A binder for this site on precorrin-8X methylmutase has to meet two kinds of chemistry at once. The target offers leucines and aromatic rings (L54, F61, L71, L72, L74, L85, Y89), whose burial releases water, alongside basic residues (R46, R47, K53, R57), which need solvent or a polar partner. The problem is to cover the first group without stranding the second.

The target sequence is MNTTESLMSIREMCDAFDVTPRTLRFYEGKELLAPIREGQKRLFTRRDRARLKLILRGKRFGFSLEEIRQLLDLYYENDQQEKQLSRTYDVARDRLEDLRRRRVELDEAIEELEEQLDWGAKRLAELRRIAAA

The starting design, a helical minibinder of 70 residues, is MLYLLLAKIFGPNEELIEAFYEIMTLEELRHFRKDLEKYFKENGDVSEKEKLIMKLLKQAIKEREEEESQ

A model of the two together, with the target as the first chain:
């Protein structure tokens, strides 16, 4: 229950979070968001906005939606703490390794493009010298 | 310690830490506070981010308790 209830329409959500209505409907269908239905309108709660913020944060790391759901499934079991932490750690570690691999690939692409642009810059400078003559 | 790891991953700033707490139940927030207090006792040199995490956690609990008492 919110003390300062602030419901957002789907349009307000799209504008605030730079997402499409299709994306919001997709997340609702996946039970990641649970807007209030008033007739044909979807009204997104404070909790929905918090969940969307966390979903978008998780996607920045490349987590799948199912990984995000698993990471944010916040049930607490006293006798399962080490297993829950280990599972969460492993998911995040695997994501980190994937990010590191992507960084190497990106660095290689950047180096390749820099090399071609260096050649192009020298050629362009030569053509400009000729034209100025 | 699960919640601390998650708060560190998902909460790079105040807004996102608050969003993380918004999806937790009051019972979960209280369990996290207890675990985090123990962590602070056992670790004398806690980071500024960990201090922010605790500050916002106490604030979230206070706000939620006030809402439920009305």
């Amino acid at each position: 229950m919110n003390t300062t209830e602030s419901l957002m329409s789907i349009r307000e959500m799209c504008d605030a979070f730079d997402v499409t209505p299709r994306t919001l409907r997709f997340y609702e269908g996946k039970e990641l968001l649970a807007p209030i239905r008033e007739g044909q309108k979807r009204l997104f709660t404070r909790r929905d906005r918090a969940r969307l913020k966390l979903i978008l944060r998780g996607k920045r790391f490349g987590f799948s939606l199912e990984e995000i759901r698993q990471l944010l499934d916040l049930y607490y079991e006293n006798d399962q703490q080490e297993k829950q932490l280990s599972r969460t750690y492993d998911v995040a570690r695997d994501r980190l390794e994937d990010l590191r691999r992507r960084r190497v690939e990106l660095d290689e692409a950047i180096e390749e493009l820099e090399e071609q642009l260096d050649w192009g810059a020298k050629r362009l400078a030569e053509l400009r010298r000729i034209a100025a003559a | 310690m699960l919640y601390l790891l998650l708060a560190k991953i998902f909460g790079p700033n105040e807004e996102l830490i608050e969003a993380f707490y918004e999806i937790m139940t009051l019972e979960e927030l209280r369990h996290f506070r207890k675990d985090l207090e123990k962590y602070f006792k056992e670790n004398g040199d806690v980071s500024e981010k960990e201090k922010l995490i605790m500050k916002l956690l106490k604030q979230a609990i206070k706000e939620r308790e006030e809402e439920e008492s009305q």

Its first helix lies against the target's L71, L85 and T88, its second runs past the target's A50, K53 and L54, and its third reaches the target's loop at L74 and Y76. All structures and changes in binding described here come from computation, not experiment. Each mutant is compared with the parent sequence, the best design up to that point, and mutations always refer to the binder.

L2->V shortens a side chain that rests on the target's Q84 and T88. The mutant is a better predicted binder and becomes the parent sequence. Valine keeps those contacts and adds the target's L85, so its compact, branched shape may sit more snugly against this helix.

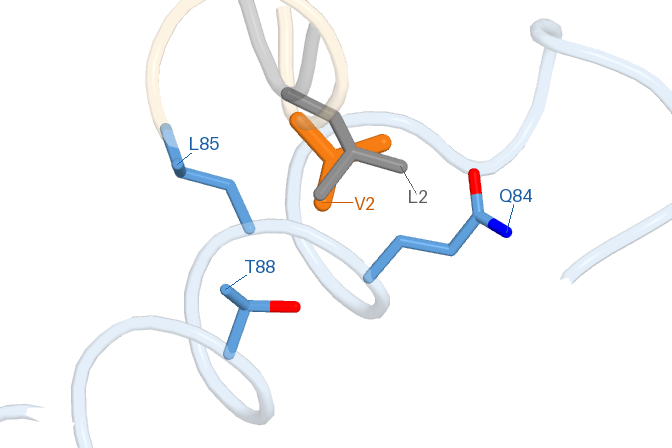
L2->V beside the target's Q84, L85 and T88, with the old side chain gray, the new one orange and target residues blue. Dashes in these pictures mark polar contacts in a single prediction; a bond that most other predictions lack is treated as absent in the text.

V2->Y replaces that valine, in contact with the target's Q84, L85 and T88, with an aromatic ring. Predicted binding is about the same, and valine stays. Tyrosine hydrogen-bonds to the backbone of the target's Y75 but leaves T88, a gain and a loss that may cancel.

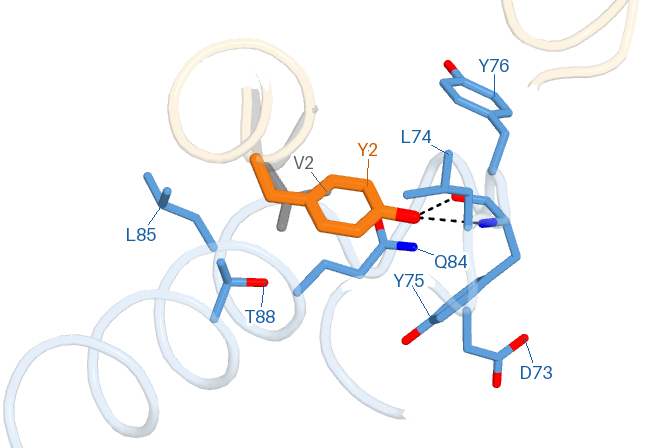
V2->Y with the target's loop from D73 to Y76 and its Q84, L85 and T88.

E63->K reverses a charge in the fourth helix, where the glutamate has no lasting contact with the target. The mutant is neither a better nor a poorer predicted binder and is set aside. The lysine lies near the target's R46, but solvent may screen the repulsion.

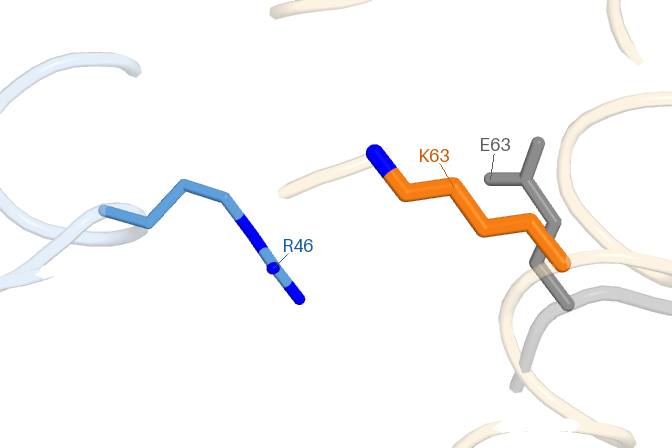
E63->K near the target's R46.

In L5->V + E22->P + D35->E, the original leucine lies against the target's L85, T88 and Y89, E22 touches the target's A50 and forms a salt bridge with R46, and D35 grazes the target's Q81. The result is a far poorer predicted binder, with no reliable bound structure. Proline removes a charge partner and tends to break a helix, while valine offers less nonpolar surface. Either could be responsible, and the three mutations cannot be separated.

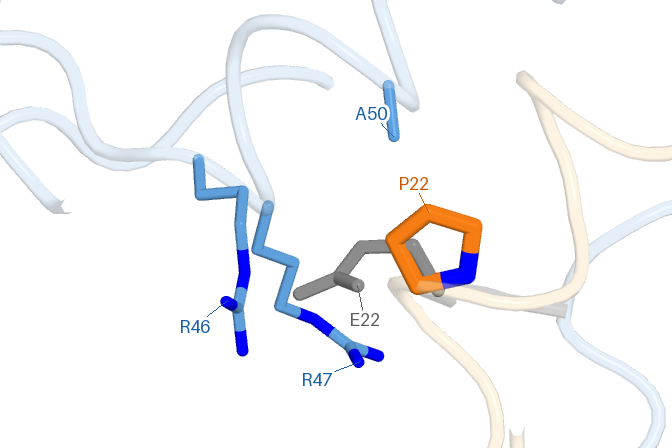
E22->P, superimposed on the parent sequence's pose, with the target's R46, R47 and A50.

V2->Y + K8->R + E28->Q alters the valine on the target's Q84, L85 and T88, a lysine away from the interface, and a glutamate touching the target's Y75. This is a better predicted binder, and all three mutations are carried forward. Y2 hydrogen-bonds to the target's Q84 and to the backbone of L74 and Y75. The binder's Q28 and Y3 also bond to that L74 backbone, while R8 stays free. Since tyrosine alone makes little difference, the gain seems to need its companions, perhaps because the glutamine amide can donate a hydrogen bond where a carboxylate cannot.

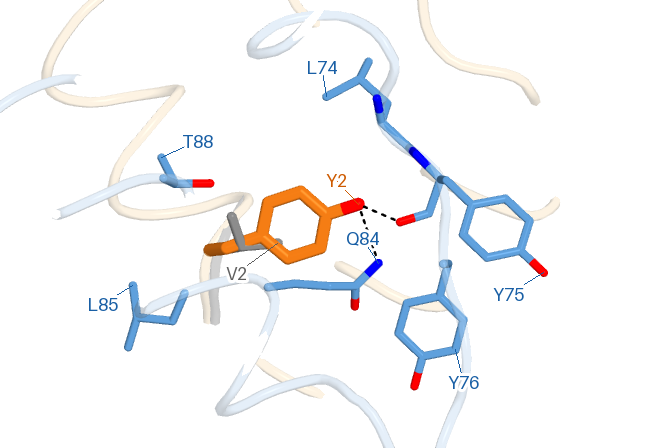
V2->Y with the target's L74, Y75, Y76, Q84, L85 and T88.

E14->K reverses a second-helix charge that does not engage the target. Predicted binding hardly moves, and the mutation is not kept. The lysine finds no partner either, as expected for a position facing solvent.

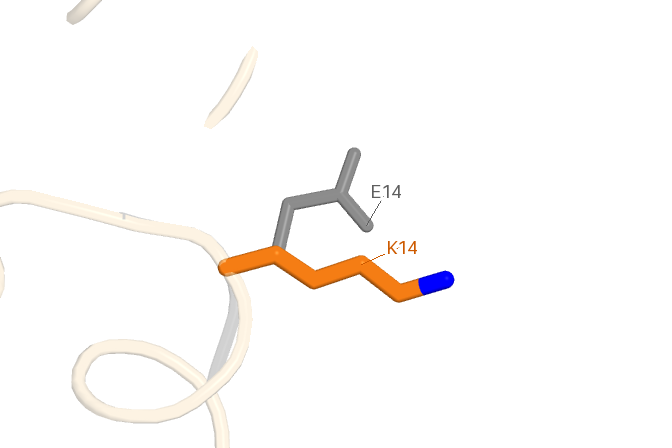
E14->K, with no target residue near enough to draw.

L5->E puts a carboxylate in place of the leucine that covers the target's L85, T88 and Y89. The mutant is a much poorer predicted binder and cannot be placed on the target with confidence. The likely cost is that of stripping water from a charge on a largely nonpolar patch with no countercharge.

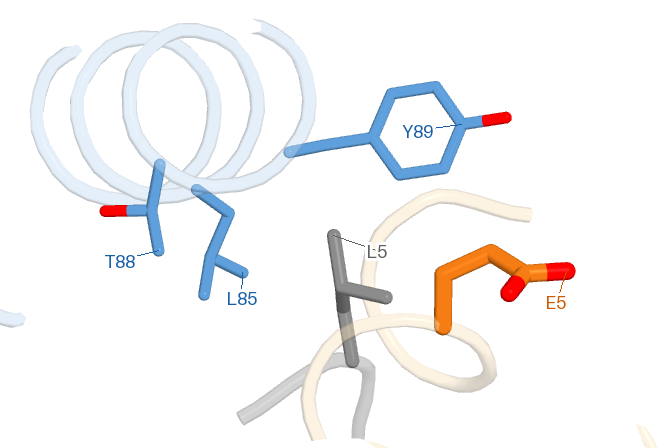
L5->E with the target's L85, T88 and Y89.

L5->F offers a ring to the same target residues, L85, T88 and Y89. It gives a comparable predicted binder, so leucine remains. Phenylalanine covers the same patch, which suggests that either hydrophobic shape serves. Meanwhile the binder's Y2 gains contact with the target's T88 but loses its hydrogen bonds to Y75 and Q84.

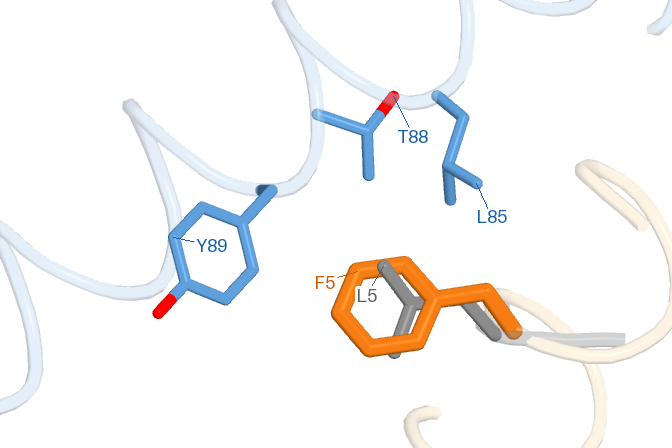
L5->F with the target's L85, T88 and Y89.

S69->A removes a hydroxyl near the binder's C terminus, clear of the target. The prediction is essentially unchanged, and serine is retained. Alanine makes no contact either.

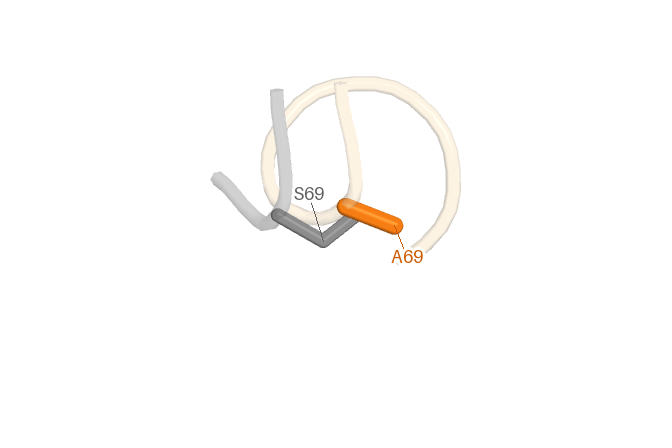
S69->A, with no target residue within drawing range.

Y3->L + L5->Q + I23->V + H31->I changes four interface residues. Y3 hydrogen-bonds to the target's L74 backbone, L5 covers the target's L85, T88 and Y89, and H31 leans on the target's Y76. I23 lies among the target's A50, R51, L54, L72 and L74, with its backbone bonded to R47. The combination is a far poorer predicted binder, for which no dependable complex emerges. A polar group at position 5, a shorter side chain at 23 and the loss of the tyrosine hydroxyl are all plausible causes, though none is isolated.

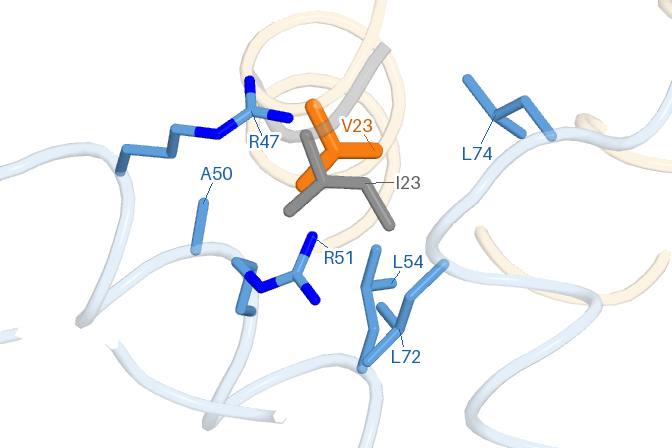
I23->V among the target's R47, A50, R51, L54, L72 and L74.

E66->I swaps a fourth-helix glutamate with no steady target contact for a hydrophobic residue. The mutant is an equivalent predicted binder and goes no further. Isoleucine also misses the target, so it apparently buries nothing useful.

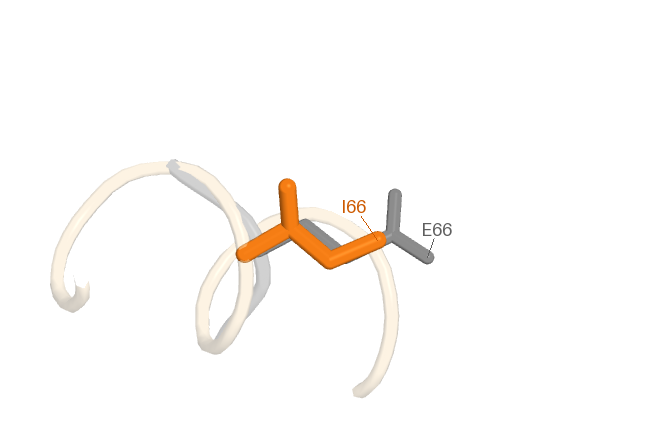
E66->I, with no target residue close enough to show.

L5->F + E14->K + L56->V combines the leucine on the target's L85, T88 and Y89 with two positions outside the interface. Predicted binding stays level, and the parent sequence stands. F5 occupies the same patch, while K14 and V56 touch nothing on the target. The binder's M1 gains a backbone hydrogen bond to the target's Q81, but Y2 loses its bond to the target's Y75, so the small shifts may offset one another.

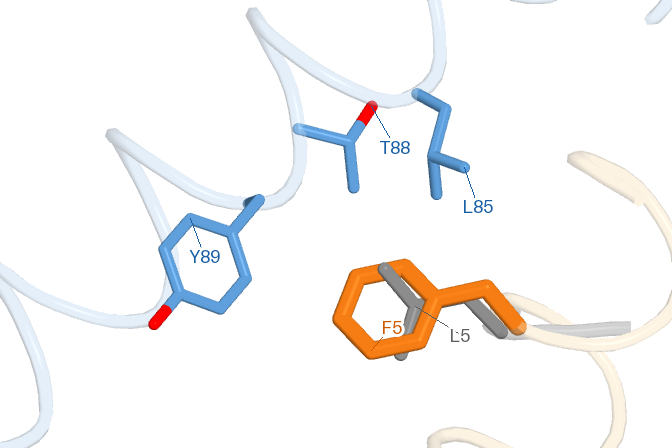
L5->F, from the triple mutant, with the target's L85, T88 and Y89.

L5->F + P12->G + R33->E + K49->H changes that same leucine on the target's L85, T88 and Y89, a loop proline lying against the target's R57, and two basic residues that make no target contact. A better predicted binder results, and it becomes the parent sequence. F5 holds the usual patch, and Y2 again trades hydrogen bonds for contact with the target's T88. G12 only brushes the target's R57, which the binder's L16 now meets, and E33 and H49 remain unengaged. Phenylalanine alone is neutral, so the other mutations probably matter. A more flexible loop or less positive charge facing a basic site could help, but the contacts do not settle it.

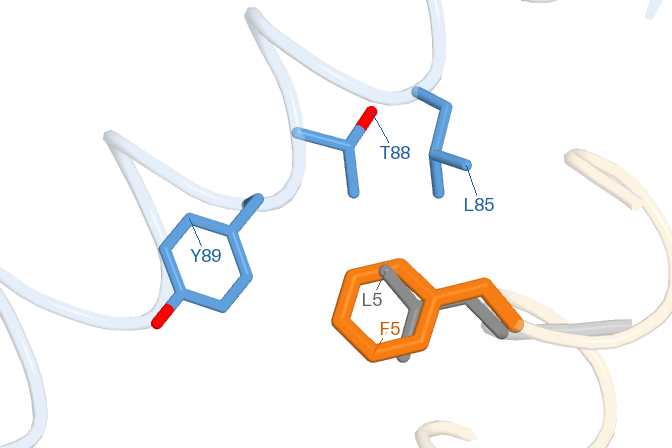
L5->F, from the quadruple mutant, with the target's L85, T88 and Y89.

A19->M lengthens a side chain that faces the target's A50, K53 and L54. The mutant is a far poorer predicted binder. Methionine touches the same residues, but the binder's E15 no longer rests against the target's K53, hinting that the added bulk wedges the helices apart.

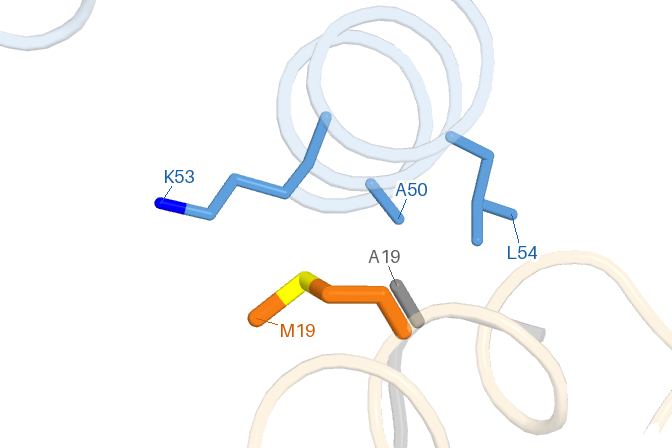
A19->M with the target's A50, K53 and L54.

A19->V presents a shorter, branched group to the same target residues, A50, K53 and L54. This too is a much poorer predicted binder, and its placement on the target is uncertain. Valine is less suited to a helix than alanine, but lack of room is the simplest explanation for both substitutions.

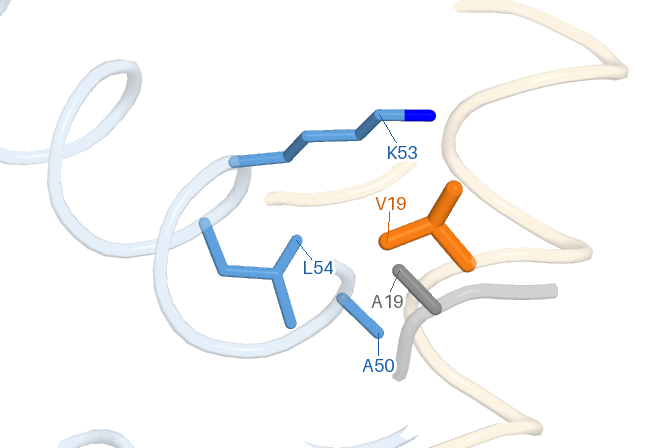
A19->V with the target's A50, K53 and L54.

In Y2->R + L16->M + I23->T + D35->E, the tyrosine starts on the target's Q84 and T88, the leucine on K53 and R57, and the aspartate at the fringe of Y76 and Q81. The isoleucine contacts the target's L54, L72 and L74 and bonds through its backbone to R47. Together the mutations make a far poorer predicted binder. R2 hydrogen-bonds to the target's T88 and the backbone of D73 and Y75, M16 adds the target's L54, and E35 makes no contact. T23 keeps the backbone bond and touches the target's A50, R51 and L54, but no longer reaches L72 or L74. The new polar bonds may not repay this lost hydrophobic cover, although no one mutation can be blamed.

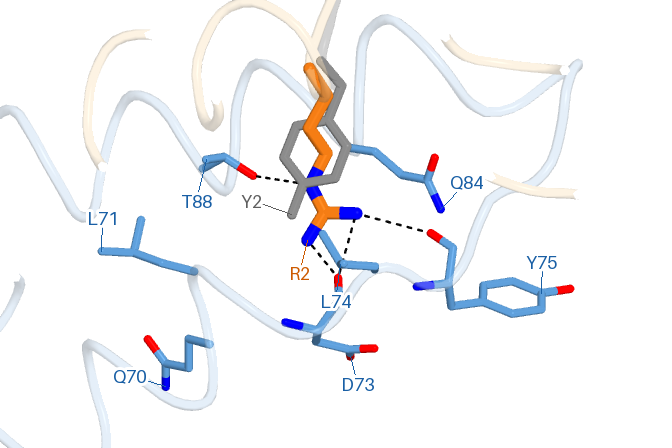
Y2->R with the target's D73, L74, Y75, Q84 and T88 among its neighbors.

The best design overall carries L2->Y + L5->F + K8->R + P12->G + E28->Q + R33->E + K49->H. It is a far better predicted binder than the starting design, and its interface is modelled with confidence.

Its sequence is MYYLFLARIFGGNEELIEAFYEIMTLEQLRHFEKDLEKYFKENGDVSEHEKLIMKLLKQAIKEREEEESQ

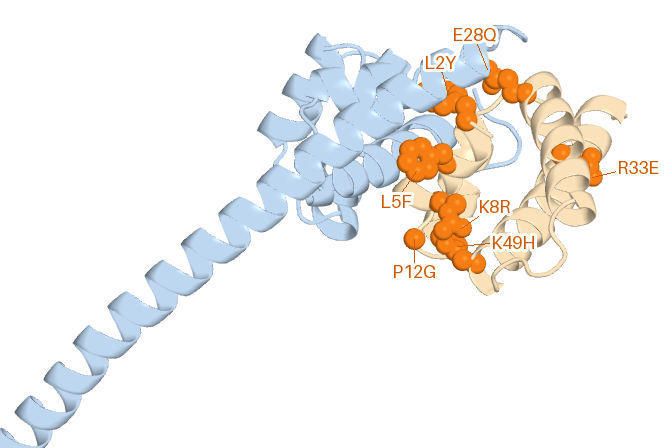
The final complex, with the target pale blue, the binder pale orange and side chains that differ from the start as orange spheres.

The predictions favor a nonpolar center with polar partners around its edge. Binder position 5 needs a sizeable hydrophobic residue, leucine or phenylalanine, over the target's L85, T88 and Y89, and position 19 is best left as alanine against the target's A50, K53 and L54. The binder's L6, I9, F10, F20 and I23 cover the target's L54, F61, L71, L72 and L74, although none is tested alone. Position 2 accepts valine or tyrosine.

At the edge, the favored design uses Y3 and Q28 to hydrogen-bond to the target's L74 backbone and H31 to bond to its Y76. The binder's E15 pairs with the target's K53, and its E22 and E67 with the target's R46. Isolated changes at binder positions 14, 63, 66 and 69 offer little. The predictions argue most clearly against a carboxylate at position 5 and extra bulk at 19, and more tentatively against proline at 22 or a smaller side chain at 23.